# Side-chain substitutions in a minibinder against a phage head-tail joining protein

The target is a phage head-tail joining protein from Sphingomonas, or possibly one domain of it.

Target sequence: MTVSAGELRHRIDIVRSAKTPTGRGGFTETVATIAGNVAAKVEGLTGTEAVKEKVLRGVRVYRLTIRWRPGILTSDRISYSGDPEPLNIRSAVDLDGRRRWLVIHADTEA

The site spans strands, adjoining loops and a helical stretch, mixing hydrophobic and charged side chains. A 65-residue minibinder meets it mainly through its second helix.

Starting binder: MSPRYRRIDEGLQRLIDFFDRRTQRAKRAGDPDLALEFADLKFLAELLQRINRRRAAEEEAAANQ

This is the structural model for those sequences.
Amino acid sequence: MTVSAGELRHRIDIVRSAKTPTGRGGFTETVATIAGNVAAKVEGLTGTEAVKEKVLRGVRVYRLTIRWRPGILTSDRISYSGDPEPLNIRSAVDLDGRRRWLVIHADTEA
Amino acid sequence: MSPRYRRIDEGLQRLIDFFDRRTQRAKRAGDPDLALEFADLKFLAELLQRINRRRAAEEEAAANQ
Repeated sequence: MTVSAGELRHRIDIVRSAKTPTGRGGFTETVATIAGNVAAKVEGLTGTEAVKEKVLRGVRVYRLTIRWRPGILTSDRISYSGDPEPLNIRSAVDLDGRRRWLVIHADTEA
Repeated sequence: MSPRYRRIDEGLQRLIDFFDRRTQRAKRAGDPDLALEFADLKFLAELLQRINRRRAAEEEAAANQ
């Protein structure tokens, strides 16, 4: 797998929501930044406009590559300035096992 | 879920499982570029499965109104 640092041309934030019990049977939701201003390669995976609208129902899909790090959960989300919607993380994997790069698949489906 | 949506869901699940196995096989073989191709396909199949499940839920909700 060949990735160079010069390809990480975008900045993203990785965020996590947590529900904390209030003690009254309810929850307070908090959002924490797990990693801020992370350099990323951001690639859109949607093909033609017809596929995006008819098959994907307007859902945008991305592959993001960052430097390897532990602690990212598939329940986390990505804030990326190139898309107004949060990107929901579906997987985060080290495809060559060398702990250099982490490939994240994410989309805007709620 | 109607039989049509169930058949599509099951077909997509088989594709997801196949692409996952091929991703892992390519990783073990030291071919991360091939692993990435299968990981992309797995991701897209999973998205299609979620969309299919949403369509099924929308149809069920409409039938209950």

All structures and binding effects here come from computation rather than experiment. Each mutant is made from, and compared with, the working design, meaning the best binder so far.

## p.Arg55Gln

Binder Arg55, in helix 2, sits near another positive charge, target Arg57. With neutral glutamine, predicted affinity is about the same. Gln55 only grazes Arg57, and any repulsion it relieves seems unimportant. Arginine stays.

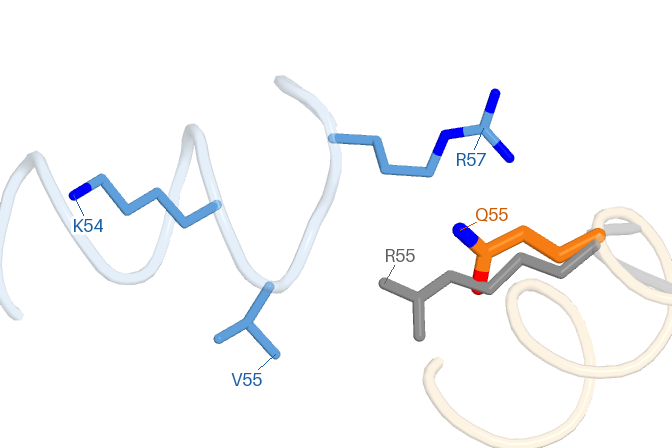
The p.Arg55Gln substitution, with the old side chain in gray, the new one in orange and target Lys54, Val55 and Arg57 in blue. Dashes in these pictures mark polar contacts in a single prediction; some don't hold up in repeat predictions, and the text doesn't count them.

## p.Ala63Glu

Binder Ala63, near the end of helix 2, has no lasting contact with the target. The glutamate mutant performs comparably in silico and is not kept. Glu63 finds no partner either, and a new contact between binder Leu44 and target Val61 brings no evident benefit.

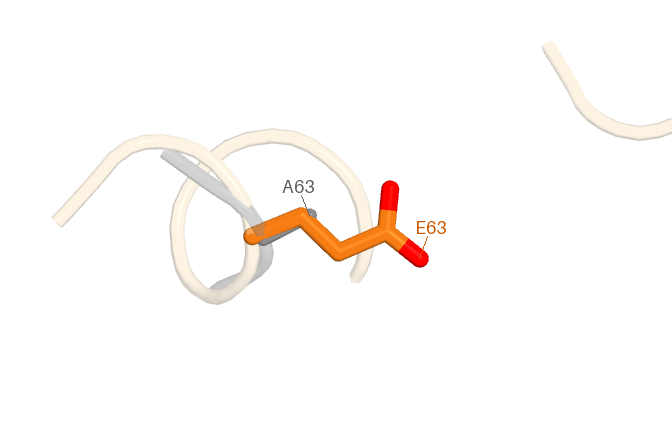
The p.Ala63Glu substitution, with no target residue near enough to draw.

## p.Phe43Leu

In helix 2, binder Phe43 nestles among target Leu45, Val61, Arg90, His105 and Ala106. Leucine is predicted to diminish binding greatly. It retains Arg90 and His105 but loses the others, suggesting that a smaller hydrophobic side chain cannot cover the surface that the broad ring does. Phenylalanine stays.

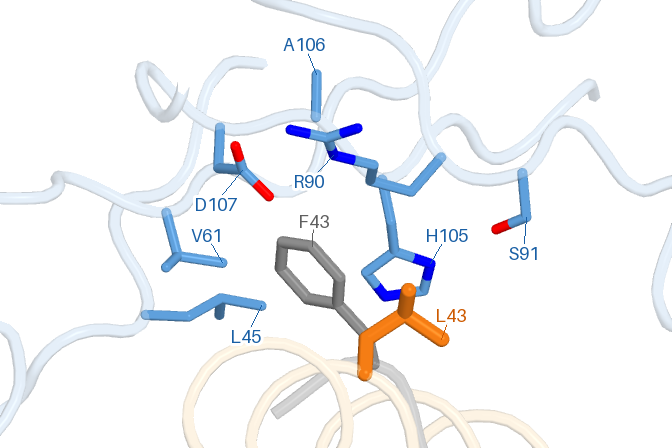
The p.Phe43Leu substitution among target residues including Leu45, Val61, Arg90, His105 and Ala106.

## p.Glu60Asp

Binder Glu60 lies late in helix 2, clear of the target. Shortening it to aspartate leaves predicted affinity essentially unchanged. Asp60 keeps the charge and likewise stays off the target, which probably explains the tie. It is not adopted.

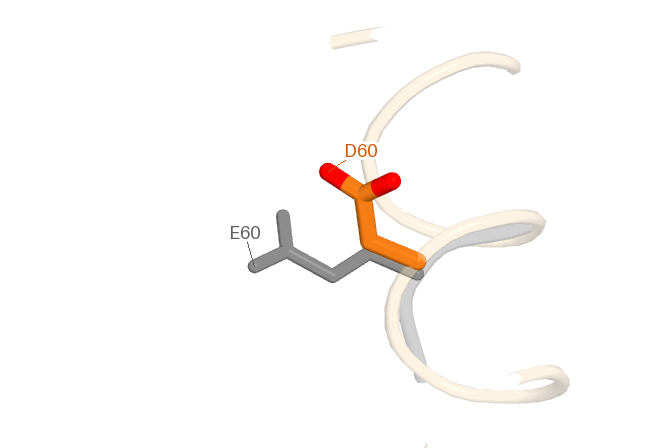
The p.Glu60Asp substitution, with no target residue within drawing range.

## p.Arg50Trp

Binder Arg50, in helix 2, forms salt bridges with target Asp107 and Glu109 while lying against the like-charged Arg90. The tryptophan mutant underperforms in silico by a wide margin. It cannot be placed reliably on the target, so its contacts are unknown. Lost charge, added bulk or both could be responsible, and the mutant is dropped.

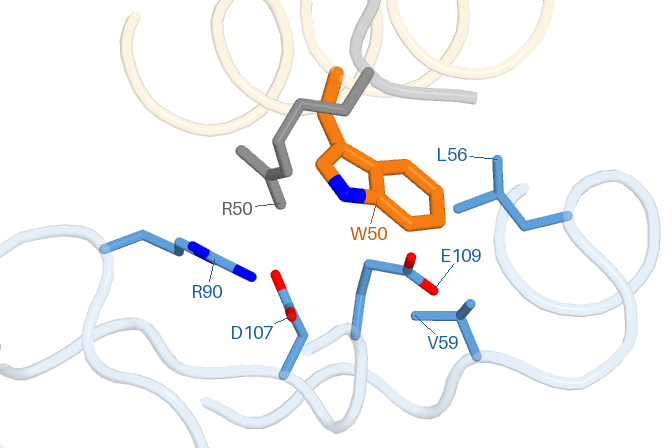
The p.Arg50Trp substitution with target Leu56, Val59, Arg90, Asp107 and Glu109.

## p.Arg50Asn

Here a small, neutral amide replaces the binder arginine that bridges target Asp107 and Glu109. Predicted affinity is lower. Asn50 merely brushes Glu109, and the salt bridges and packing against target Arg90 are gone. Since both a large and a small uncharged replacement fall short, the position probably needs a positive charge with long reach. Arg50 remains.

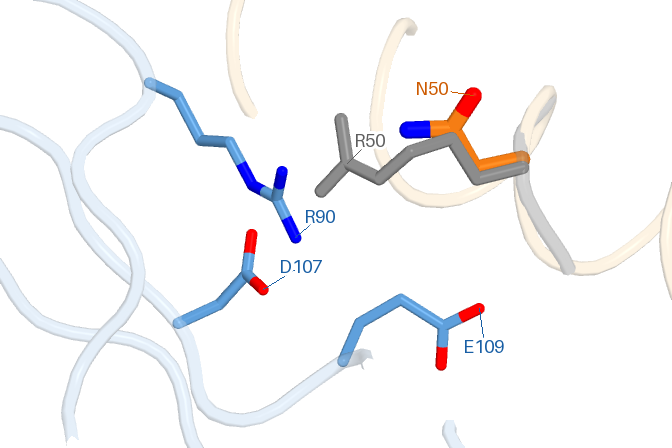
The p.Arg50Asn substitution with target Arg90, Asp107 and Glu109.

## p.Lys27Met

Binder Lys27, in helix 1, rests against target Leu95. Methionine is predicted to boost binding. Met27 touches target Val93 as well as Leu95, although binder Asp40 stops packing against target Arg63 while keeping their salt bridge. A flexible, uncharged side chain plausibly suits this hydrophobic patch better than lysine, whose charge prefers water. This mutant becomes the working design.

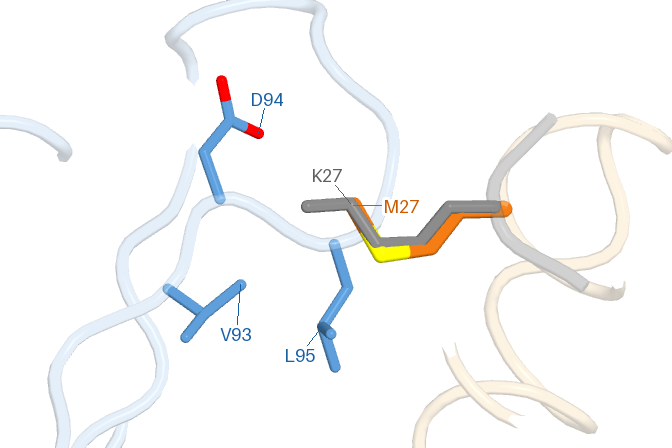
The p.Lys27Met substitution with target Val93, Asp94 and Leu95.

## p.Glu60Asp alongside Met27

Binder Glu60, still without a target partner, is shortened again, now in the Met27 background. The mutant ties with the working design in silico. Asp60 stays off the interface, and binder Asp40 resumes packing against target Arg63 without apparent effect. Glutamate is retained.

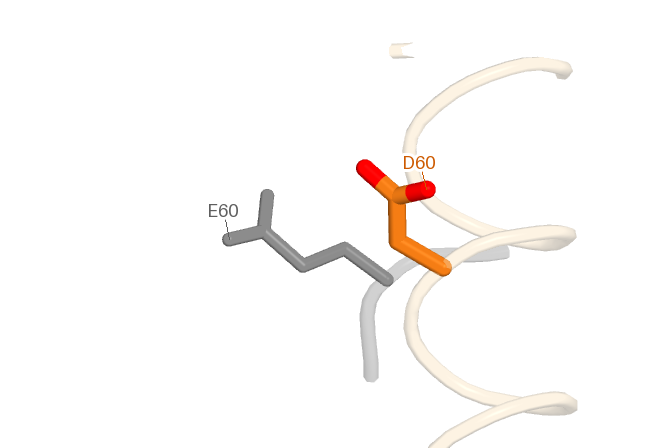
The p.Glu60Asp substitution, with no target residue close enough to appear.

## p.Asp40Ser

Binder Asp40, in helix 2, makes a salt bridge with target Arg63 and a hydrogen bond to His105. With serine, predicted affinity is far lower. The modelled placement is too uncertain to assign contacts, but a short, neutral serine probably cannot replace a carboxylate that serves these polar partners. Aspartate stays.

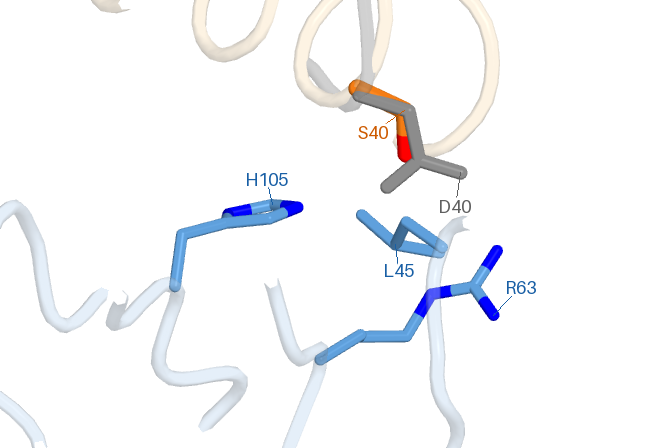
The p.Asp40Ser mutant laid onto the earlier design's pose, with target Leu45, Arg63 and His105.

## p.Leu44Met

Binder Leu44, in helix 2, makes only glancing contact with target Val61. Methionine has little effect on predicted binding. Met44 does settle against Val61, and binder Asp40 again packs against target Arg63, a reminder that added contacts need not improve a design. The working design keeps leucine.

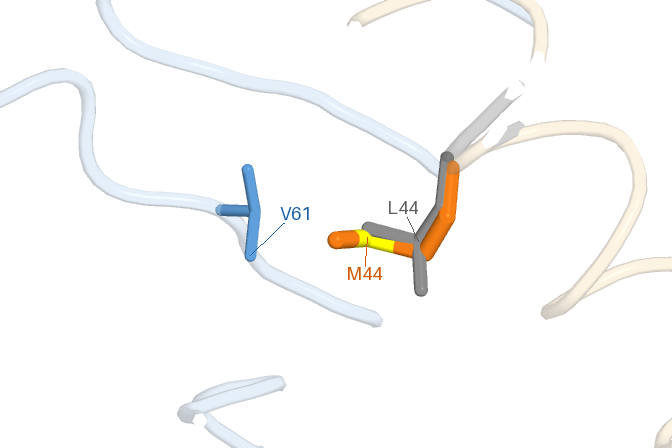
The p.Leu44Met substitution beside target Val61.

## p.Arg4Glu

Binder Arg4, early in helix 1, does not engage the target. Reversing its charge yields much the same predicted affinity. Glu4 is equally unengaged, so charge here seems to matter little, and the substitution is set aside.

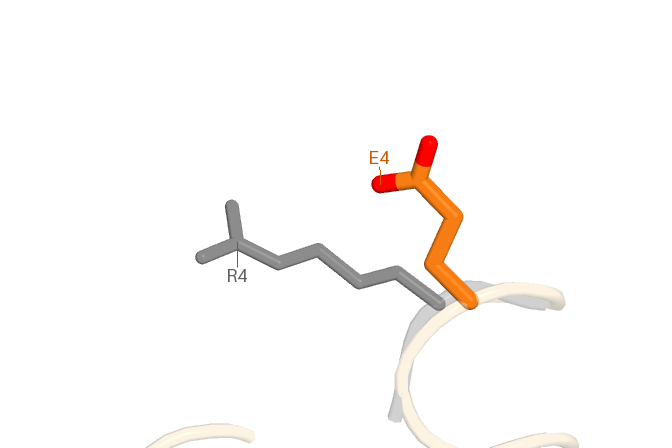
The p.Arg4Glu substitution, too far from the target for any of its residues to be drawn.

## p.Leu48Ala

Binder Leu48, in helix 2, skims target Val55 and Leu56. Trimming it to alanine is roughly neutral in silico. Ala48 no longer reaches them, which suggests that those light contacts contribute little. The working design is unchanged.

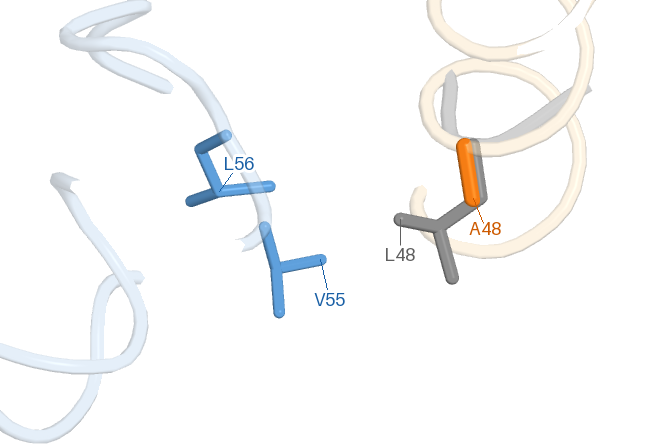
The p.Leu48Ala substitution with target Val55 and Leu56.

## p.Glu58Ala

Toward the end of helix 2, binder Glu58 forms a salt bridge with target Arg57. Predicted affinity holds about level with alanine, even though the bridge disappears. Ion pairs at an interface's edge often gain little over contact with water, which may apply here. Alanine is not carried forward.

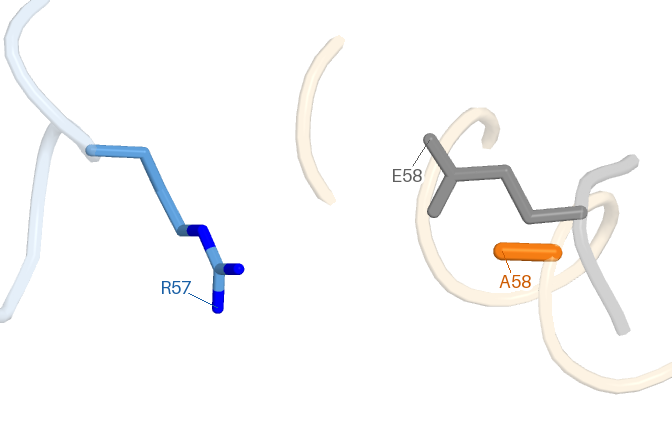
The p.Glu58Ala substitution with target Arg57.

## p.Phe38Tyr

Binder Phe38, in helix 2, makes no sustained contact with the target, and tyrosine adds a hydroxyl to its ring. Predicted affinity scarcely changes. Tyr38 also stays out of the interface, so the hydroxyl presumably has nothing on the target to bond with. Phenylalanine is kept.

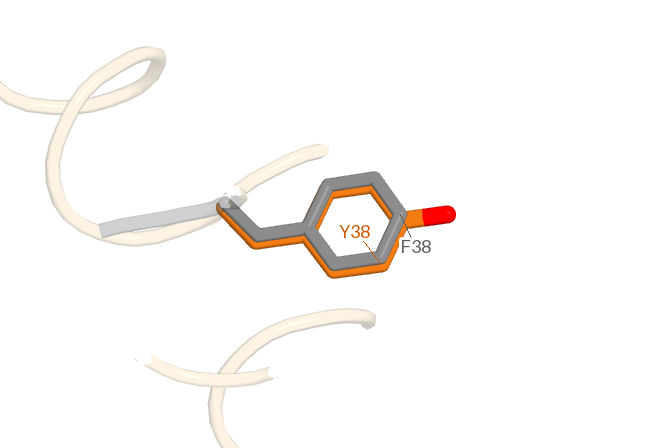
The p.Phe38Tyr substitution, with no target residue near enough to show.

## p.Glu58Asn

Asparagine, polar but neutral, now replaces the binder glutamate paired with target Arg57. This mutant performs on a par with the working design in silico. Asn58 has no stable target contact, and binder Leu47 loses its packing against target Leu56. Both replacements at position 58 thus suggest that the bridge is dispensable, though neither displaces Glu58.

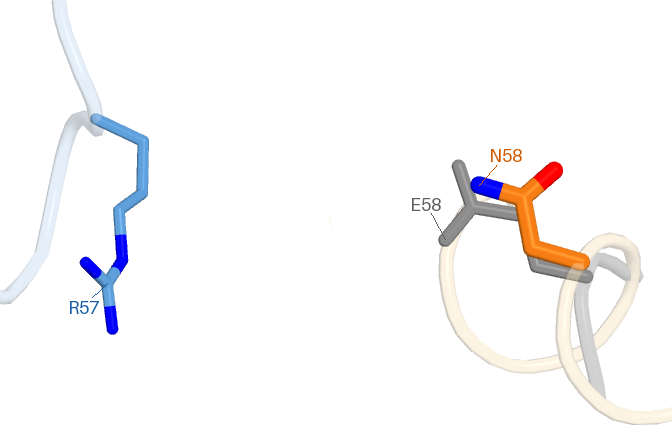
The p.Glu58Asn substitution with target Arg57.

## p.Leu41Lys

Binder Leu41, in helix 2, has no persistent contact with the target. The lysine mutant outperforms the working design in silico and replaces it. Lys41 has no target partner either, so its own contacts do not explain the gain. Elsewhere, binder Leu44 packs against target Val61, and binder Arg55 hydrogen-bonds to the backbone of target Val55. An indirect adjustment of the fit is possible but unproven.

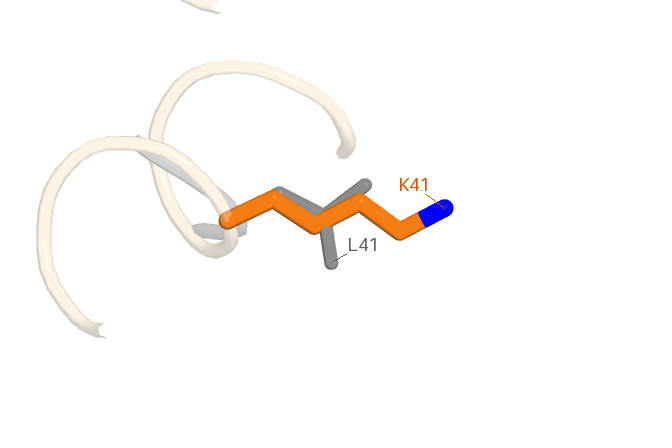
The p.Leu41Lys substitution, with no target residue close enough to draw.

## The final design and what the target wants

The best design overall carries p.Lys27Met and p.Leu41Lys. It far outperforms the starting binder in silico, and its interface is predicted with confidence.

Final binder: MSPRYRRIDEGLQRLIDFFDRRTQRAMRAGDPDLALEFADKKFLAELLQRINRRRAAEEEAAANQ

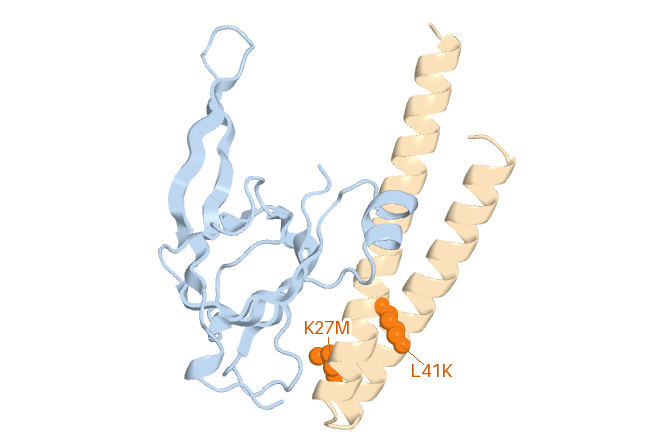
The final complex, with the target in pale blue, the binder in pale orange and the changed side chains, Met27 and Lys41, as orange spheres.

The predictions favor three anchors on binder helix 2. Position 40 wants a carboxylate for target Arg63 and His105. Position 43 wants a broad aromatic ring against target Leu45, Val61, Arg90, His105 and Ala106. Position 50 wants a long, positive side chain that reaches target Asp107 and Glu109. Methionine is preferred over lysine at binder position 27, beside target Leu95, and lysine over leucine at position 41, for reasons that remain unclear.

Binder Pro32, Leu36, Leu47, Ile51 and Arg54 also line the modelled interface, but their importance is untested. Positions 44, 48, 55 and 58 tolerate the substitutions tried, as do 4, 38, 60 and 63, away from the interface. The predictions argue against swapping the ring at 43 for a smaller side chain, or giving up the charged side chains at 40 and 50.